Tuning a minibinder against a PPOX class oxidoreductase

The target, a PPOX class F420-dependent oxidoreductase from Chloroflexota: MAKQSLVERIPESHRYLLADETQAFAWVAAVMPGGGPQLTAVWFNTDGEHILFGTSTGAAKYRYFKANDRVAVSIPDPRDPYKYIQLRGRVELTEEGAVEHTHALSRKYTGQDFNIAPGSVRVMYKVKPQRITLWPPGS

The starting binder, 78 residues long: SSEDEEDEKLKAELKKIIVKLLKEFRKKPGETAKEGIRYIMEVLEKFAKEKGRKLEDFEDVLPVAFQKLKFIEEERKN

Computed backbone of the complex, before any changes:
Amino acid sequence: MAKQSLVERIPESHRYLLADETQAFAWVAAVMPGGGPQLTAVWFNTDGEHILFGTSTGAAKYRYFKANDRVAVSIPDPRDPYKYIQLRGRVELTEEGAVEHTHALSRKYTGQDFNIAPGSVRVMYKVKPQRITLWPPGS
Amino acid sequence: SSEDEEDEKLKAELKKIIVKLLKEFRKKPGETAKEGIRYIMEVLEKFAKEKGRKLEDFEDVLPVAFQKLKFIEEERKN
């Protein structure tokens, strides 16, 4: 059954939050060992189907998402905290394309490639939304 | 775990450094947010090296720091 893409599920009023020039952040919640949540802001982009972010394999989020793929994300307007996209879903982890994705995110937010340390292994996280909520209601 | 606790301690130390850098940036109205971003990245790289860590270990502190630079830059234009 063909489902709407992530972008199609988001009304025009909120799509700008995904645009590179807006430079919004994704606040990503992970489940830690023992069941407690962790919440941090990350750089993100989208491929039209997923919310994408990344870390190295040395990051705490890597360990948390390897053990539990449940994820929640909030993407508020950086200049209007009452306007946001929020979602819950599952995350898939891949090393495929992760180096290029790391550089793409760095260029989005800083204008230059990321300084990936020698021997570092990058991971891209592909968040597949199961539930999307918005404020204010979209139009 | 003790590894997670060490990470949180190092990030707290780094955040204090970033707060000082943001205060200094506010006092330099001729500097752009882009120049501030470059400087913060240099400081983070040095901090990571001094702690025997990689820049990637601290990347999750960067989003808020960079947004604050841009807000400060905008405030100075008014």

The site spans the target's strand residues W27, A41, V42 and R122, nearby loops bearing F25, W43, R79 and F114 through S120, and helical residues R63, Y64 and T110. The binder starts with its third helix lying across this surface, its second touching T110 and N115, and its first beside R63. All structures and binding outcomes here come from computation, and none has been measured. Each round is compared with the baseline, the best design up to that point.

Round 1. The first change is N78K, and the variant's predicted affinity seems about the same as the baseline's. This is the binder's last residue, and neither asparagine nor lysine holds a contact with the target there. The starting design remains the baseline.

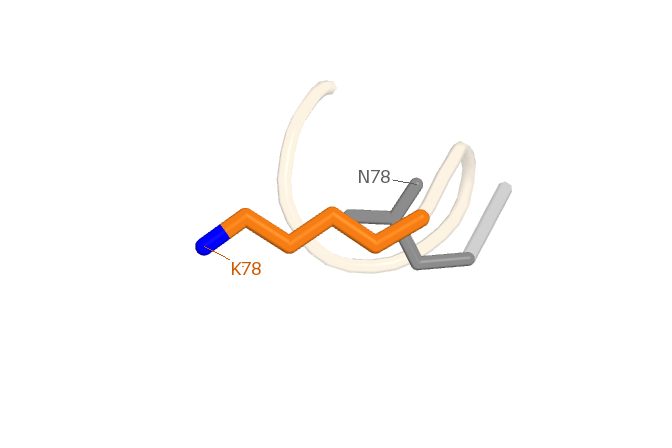
N78K, with no target residue near enough to draw; close-ups show the old side chain in gray, the new in orange and target residues in blue. These views use one predicted model apiece and draw its polar contacts as dashes; the discussion ignores those that don't recur across predictions.

Round 2. Status of V64Y: predicted affinity diminished. The binder's V64, on helix 3, rests against the target's W27, while the tyrosine variant cannot be placed reliably on the target. A large ring probably overfills a spot suited to a compact hydrophobic group. Valine stays.

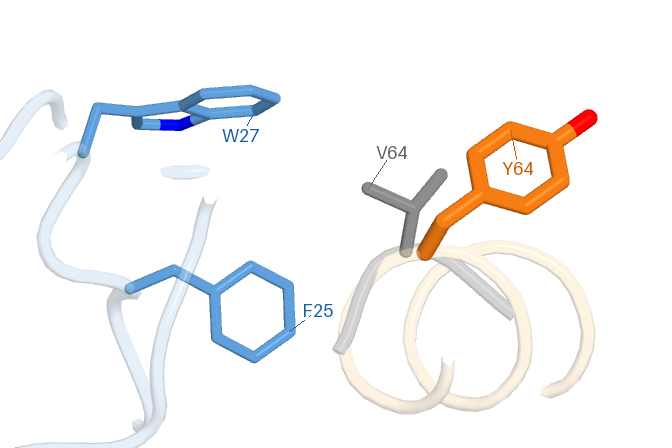
V64Y, overlaid on the earlier design's pose, beside target F25 and W27.

Round 3. The model says E59H strengthens the interface. On helix 3, glutamate formed a salt bridge with the target's R122; histidine instead lies against V42, T55 and K61. The binder's D7 also gains a salt bridge to target R63. A compact ring may fit this partly nonpolar patch well enough to repay the lost charge pair. E59H joins the baseline.

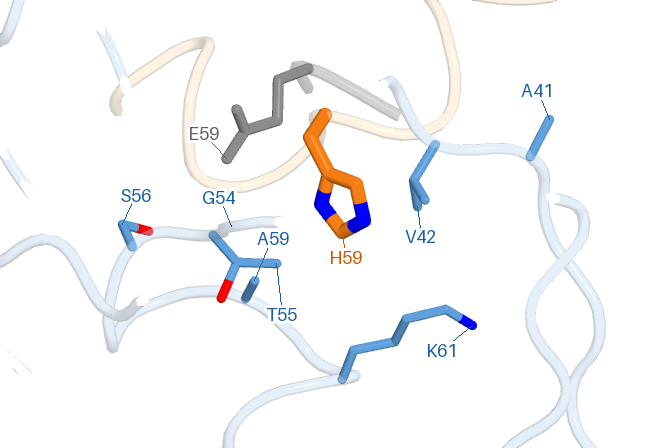
E59H among target V42, T55, S56 and K61.

Round 4. With E56Y, predicted affinity appears far lower. The binder's E56, early in helix 3, touches the target's F114 and hydrogen bonds to S120 and the backbone of A117. With tyrosine, no dependable binding pose emerges, suggesting that this loop needs a smaller, polar partner. The change is dropped.

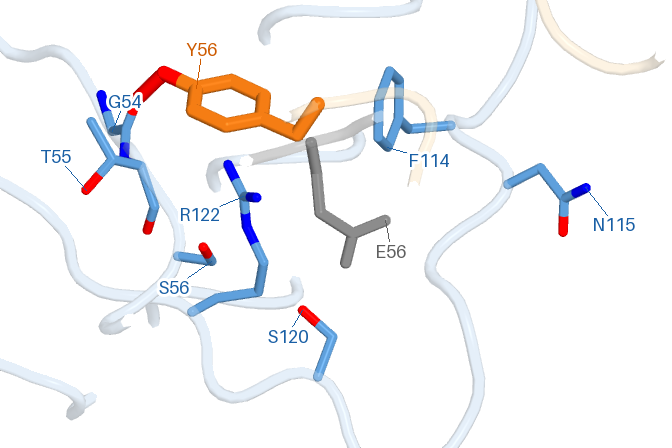
E56Y near target S56, F114, S120 and R122.

Round 5. Status of E56R with L62S: computed affinity sharply diminished. The model cannot settle on a pose. Arginine would bring positive charge near the target's R122, while serine removes the helix 3 leucine that leaned on target W43. Either could be responsible, and neither is kept.

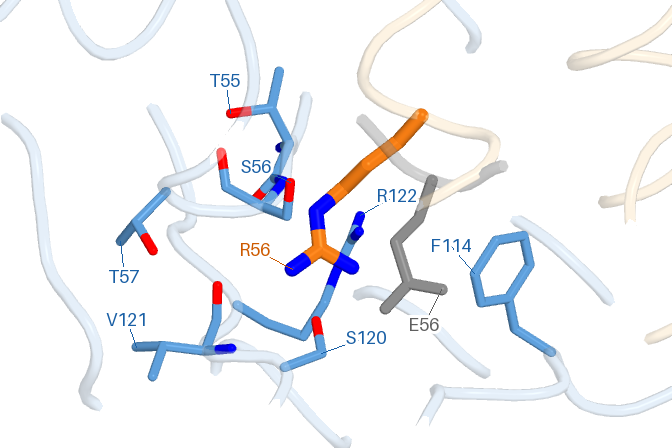
E56R, overlaid on the earlier design's pose, near target F114, S120 and R122.

Round 6. The model says E56D greatly strengthens the interface. Aspartate preserves the hydrogen bonds to the target's A117 backbone and S120, nestles against both residues, and adds a salt bridge to R122 and a backbone hydrogen bond with target S56. Being one carbon shorter likely lets the acid and the main chain sit more snugly here. E56D is carried forward.

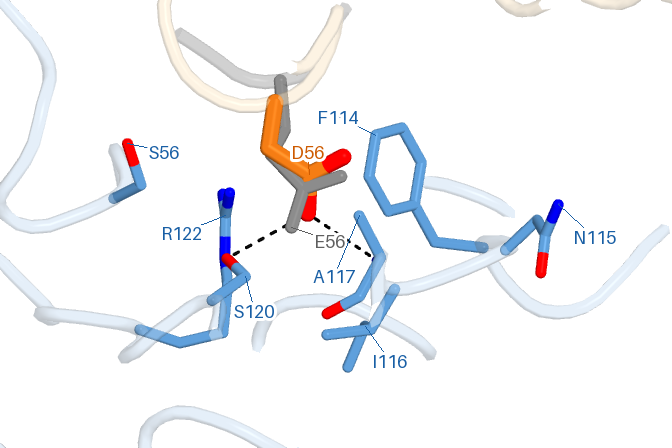
E56D with target S56, A117, S120 and R122.

Round 7. For D60N, predicted affinity seems essentially unchanged. The binder's D60, on helix 3, hydrogen bonds to the target's T40; asparagine keeps touching T40 but loses that bond. Neither the bond nor the charge looks essential, though new contacts elsewhere may compensate. The baseline keeps aspartate.

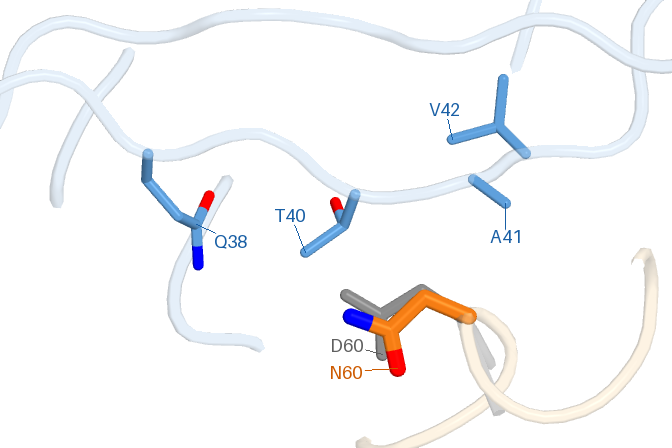
D60N beside target T40, A41 and V42.

Round 8. Status of I37M: predicted affinity reduced. The helix 2 isoleucine touches the target's T110, and methionine reaches W43 as well, while the binder's F71 loses touch with target R79. The added reach brings no benefit, perhaps because a flexible chain supports the interface less well than a branched one. Isoleucine stays.

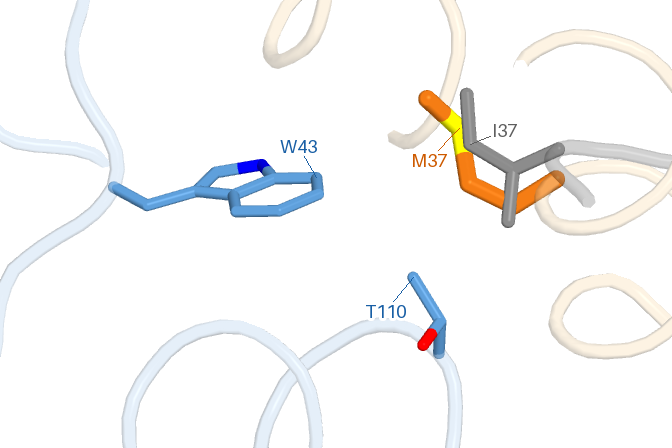
I37M next to target W43 and T110.

Round 9. The model says H59E with F71D leaves the interface about as strong as before. Binder position 59 trades its contacts with the target's V42 and T55 for the old R122 salt bridge. Farther along helix 3, aspartate gives up the phenylalanine's contact with target R79. The effects may offset each other, or both may be small now that D56 is present. Neither change is adopted.

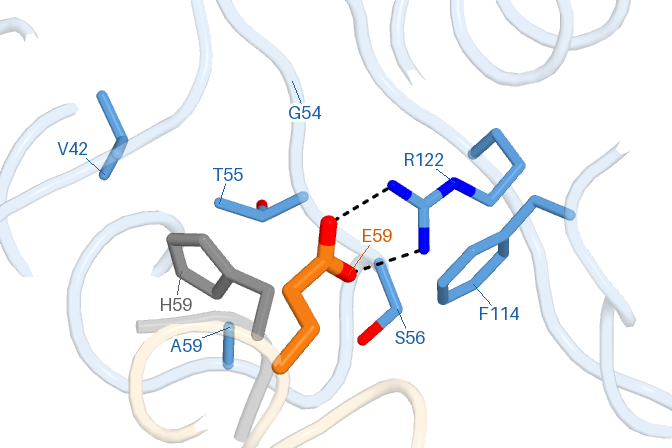
H59E near target V42, T55 and R122.

Round 10. With F66W, predicted affinity appears lower. The helix 3 phenylalanine sits against the target's Q23, F25 and Y109. Tryptophan leaves Q23, reaches T110 and hydrogen bonds to the Y109 backbone, but the binder's V64 and F71 lose their contacts with target W27 and R79. The bigger ring may nudge the helix out of place, and F66 stays.

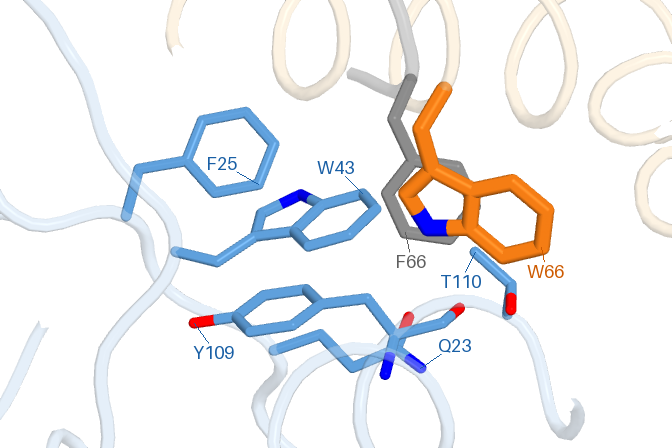
F66W among target Q23, F25, Y109 and T110.

Round 11. Status of E3K with K15E: predicted affinity improved. Both lie on helix 1. The binder's E3 had a salt bridge with the target's R63, and lysine still touches R63 despite their like charges; position 15 has no lasting target contact either way. These contacts do not explain the gain, although the binder's I37, R38 and V64 newly touch target W43, T110 and F25, respectively. D56 also loses its R122 salt bridge, which suggests that bridge is dispensable. Both changes enter the baseline, with no way to divide the credit.

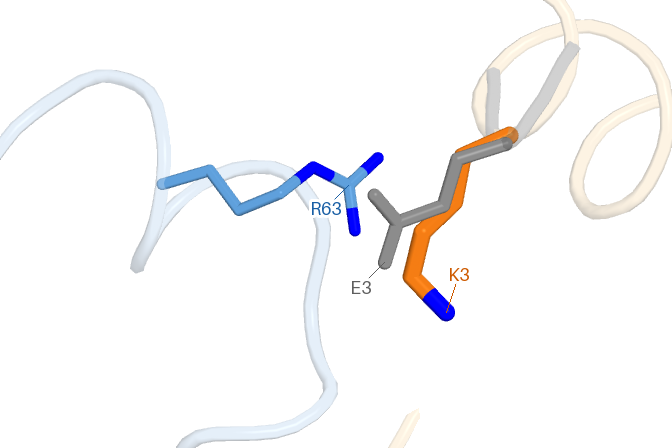
E3K beside target R63.

Round 12. The model says D56Y severely weakens the interface. Tyrosine touches the target's F114 and R122 and hydrogen bonds to the N115 backbone, but aspartate's bonds to target S56, A117 and S120 disappear. Along the same helix, the binder's D60 loses its bond to T40, and V64 leaves F25 and W27. The ring seems to lever helix 3 out of position, so D56 stays.

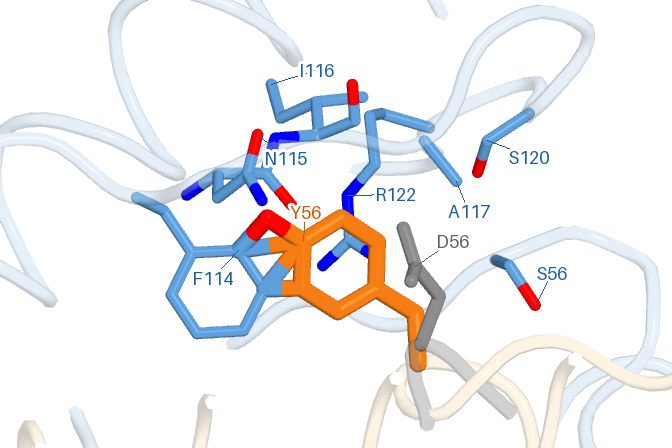
D56Y with target S56, F114, N115, A117, S120 and R122.

Round 13. For G36A with D56Y, computed affinity seems far lower. Position 36, on helix 2, makes no regular target contact as glycine or alanine. Tyrosine now lies against the target's T55, T102, F114 and R122, again without aspartate's hydrogen bonds. Since D56Y alone did similar damage, it is the likely cause. The pair is discarded.

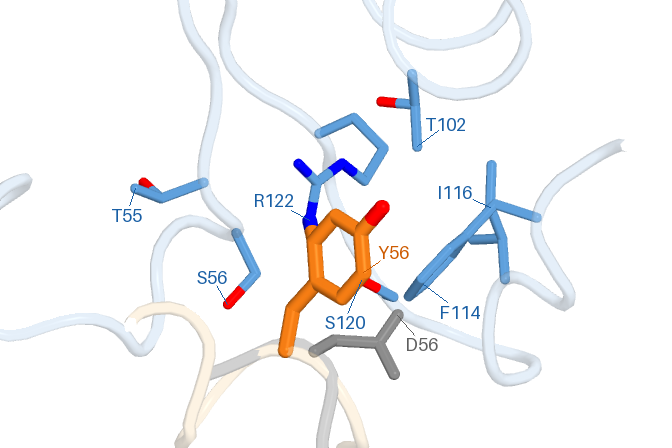
D56Y among target T55, T102, F114 and R122.

Round 14. Status of H59Y: predicted affinity greatly diminished. In the current baseline the binder's H59 touches the target's F114, and tyrosine extends to W43 too. Meanwhile the binder's I37 loses W43, and D56 loses its backbone bond with target S56, though it regains the R122 salt bridge. A position that accepts histidine or glutamate probably lacks room for this longer ring. Histidine stays.

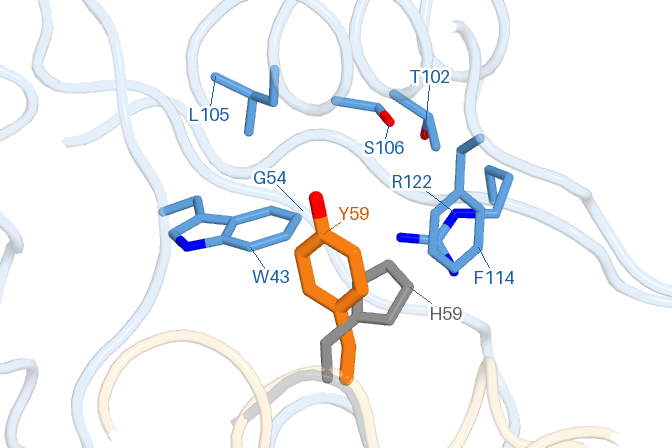
H59Y near target W43, F114 and R122.

Round 15. The model says F66V with K70R weakens the interface. Valine touches the target's W43 and F25 but no longer reaches Q23 or Y109. A turn along helix 3, arginine hydrogen bonds to target Q23, whose backbone the lysine had bound. Losing the aromatic surface is a plausible cause, but the pair cannot establish that. Neither is kept.

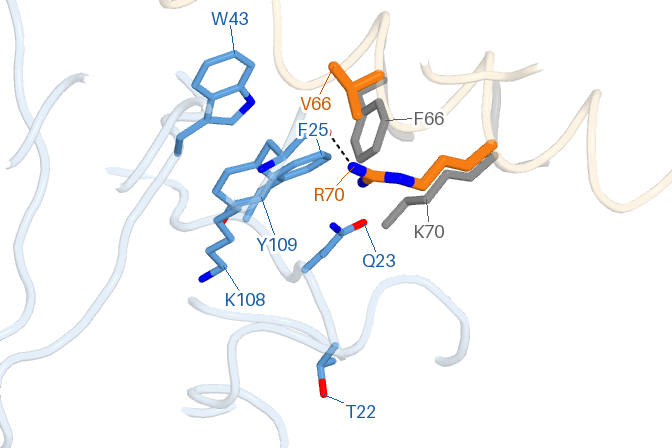
F66V and K70R near target Q23, F25, W43 and Y109.

Round 16. With E45D, predicted affinity appears to hold level. The helix 2 glutamate hydrogen bonds to the target's N115, which the shorter aspartate only grazes. That bond seems to contribute little, perhaps because water can satisfy both partners. The baseline is unchanged.

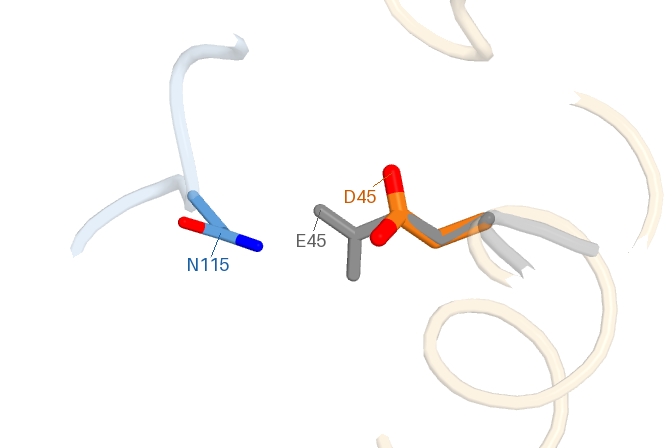
E45D beside target N115.

Round 17. Status of S1N: predicted affinity retained. The binder's first residue has no persistent contact with the target in either form, so swapping small polar side chains plausibly matters little. Serine stays.

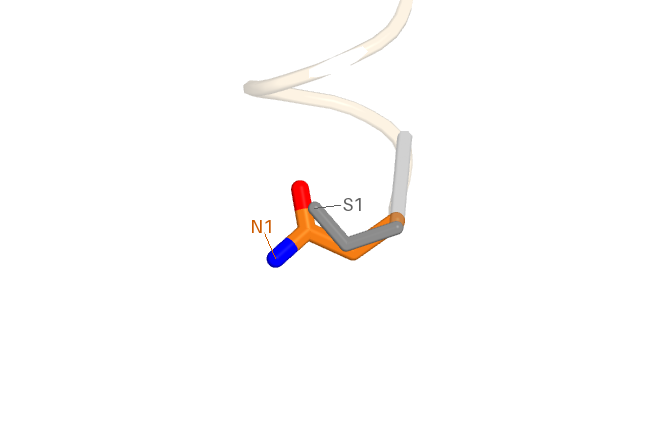
S1N, with no target residue close enough to show.

Round 18. The model says E24K with D56Y drastically weakens the interface. No trustworthy pose is found. The binder's E24, on helix 1, had no stable target contact, whereas D56 was bonded to the target's S56, A117 and S120. Round 12 points to the tyrosine, though E24K may contribute. Both are dropped.

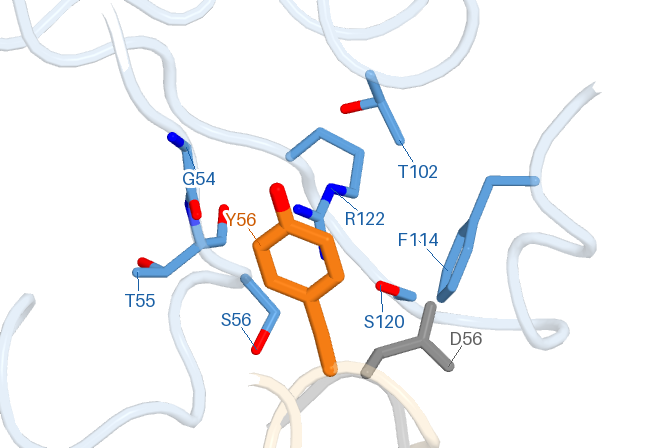
D56Y, overlaid on the earlier design's pose, near target S56, F114, S120 and R122.

Round 19. For E74L, predicted affinity seems far lower. Near the end of helix 3, glutamate and leucine both just brush the target's R79, so the direct contact does not explain the size of the drop. The binder's V64, K70 and F71 lose contacts with target F25, Q23 and R79, respectively. The acid may help hold this end of the helix near the positively charged R79. Glutamate stays.

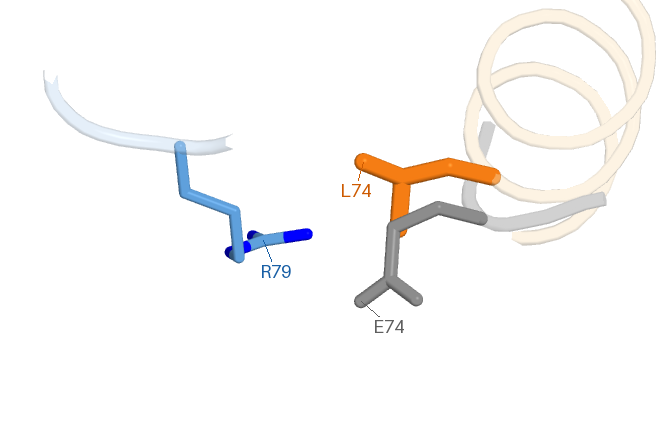
E74L beside target R79.

The best design overall is the one from round 11, carrying E3K, K15E, E56D and E59H. Its modelled interface is confident, and it is predicted to bind far better than the starting design.

Its sequence: SSKDEEDEKLKAELEKIIVKLLKEFRKKPGETAKEGIRYIMEVLEKFAKEKGRKLDDFHDVLPVAFQKLKFIEEERKN

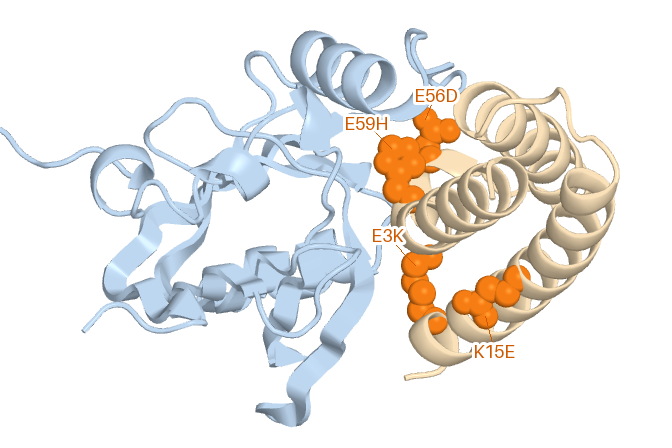
The final complex, with the target in pale blue, the binder in pale orange and side chains that differ from the start as orange spheres.

So what does this target want? Above all, the predictions favor a short acid at binder position 56, hydrogen bonded to the target's A117 backbone and S120, with a backbone bond to target S56. They favor histidine at 59, although glutamate was tolerated alongside F71D. Tyrosine is best avoided at both positions.

Across the hydrophobic middle, the predictions favor moderate sizes. The binder's L62 and P63 cover target W43, V64 meets F25 and W27, F66 meets Y109, and I37 touches W43 and T110. Tyrosine at 64, tryptophan at 66 and methionine at 37 all lower predicted affinity, even where the new side chain adds a contact.

At the edges, the predictions favor glutamate over leucine at binder position 74, and the K3 and E15 pair on helix 1, where D4 and D7 still form salt bridges with target R63. The binder's termini and positions 45 and 60 tolerate the polar swaps tried. Throughout, the predictions favor side chains that leave helix 3 seated along its length over bulkier ones that reach for more.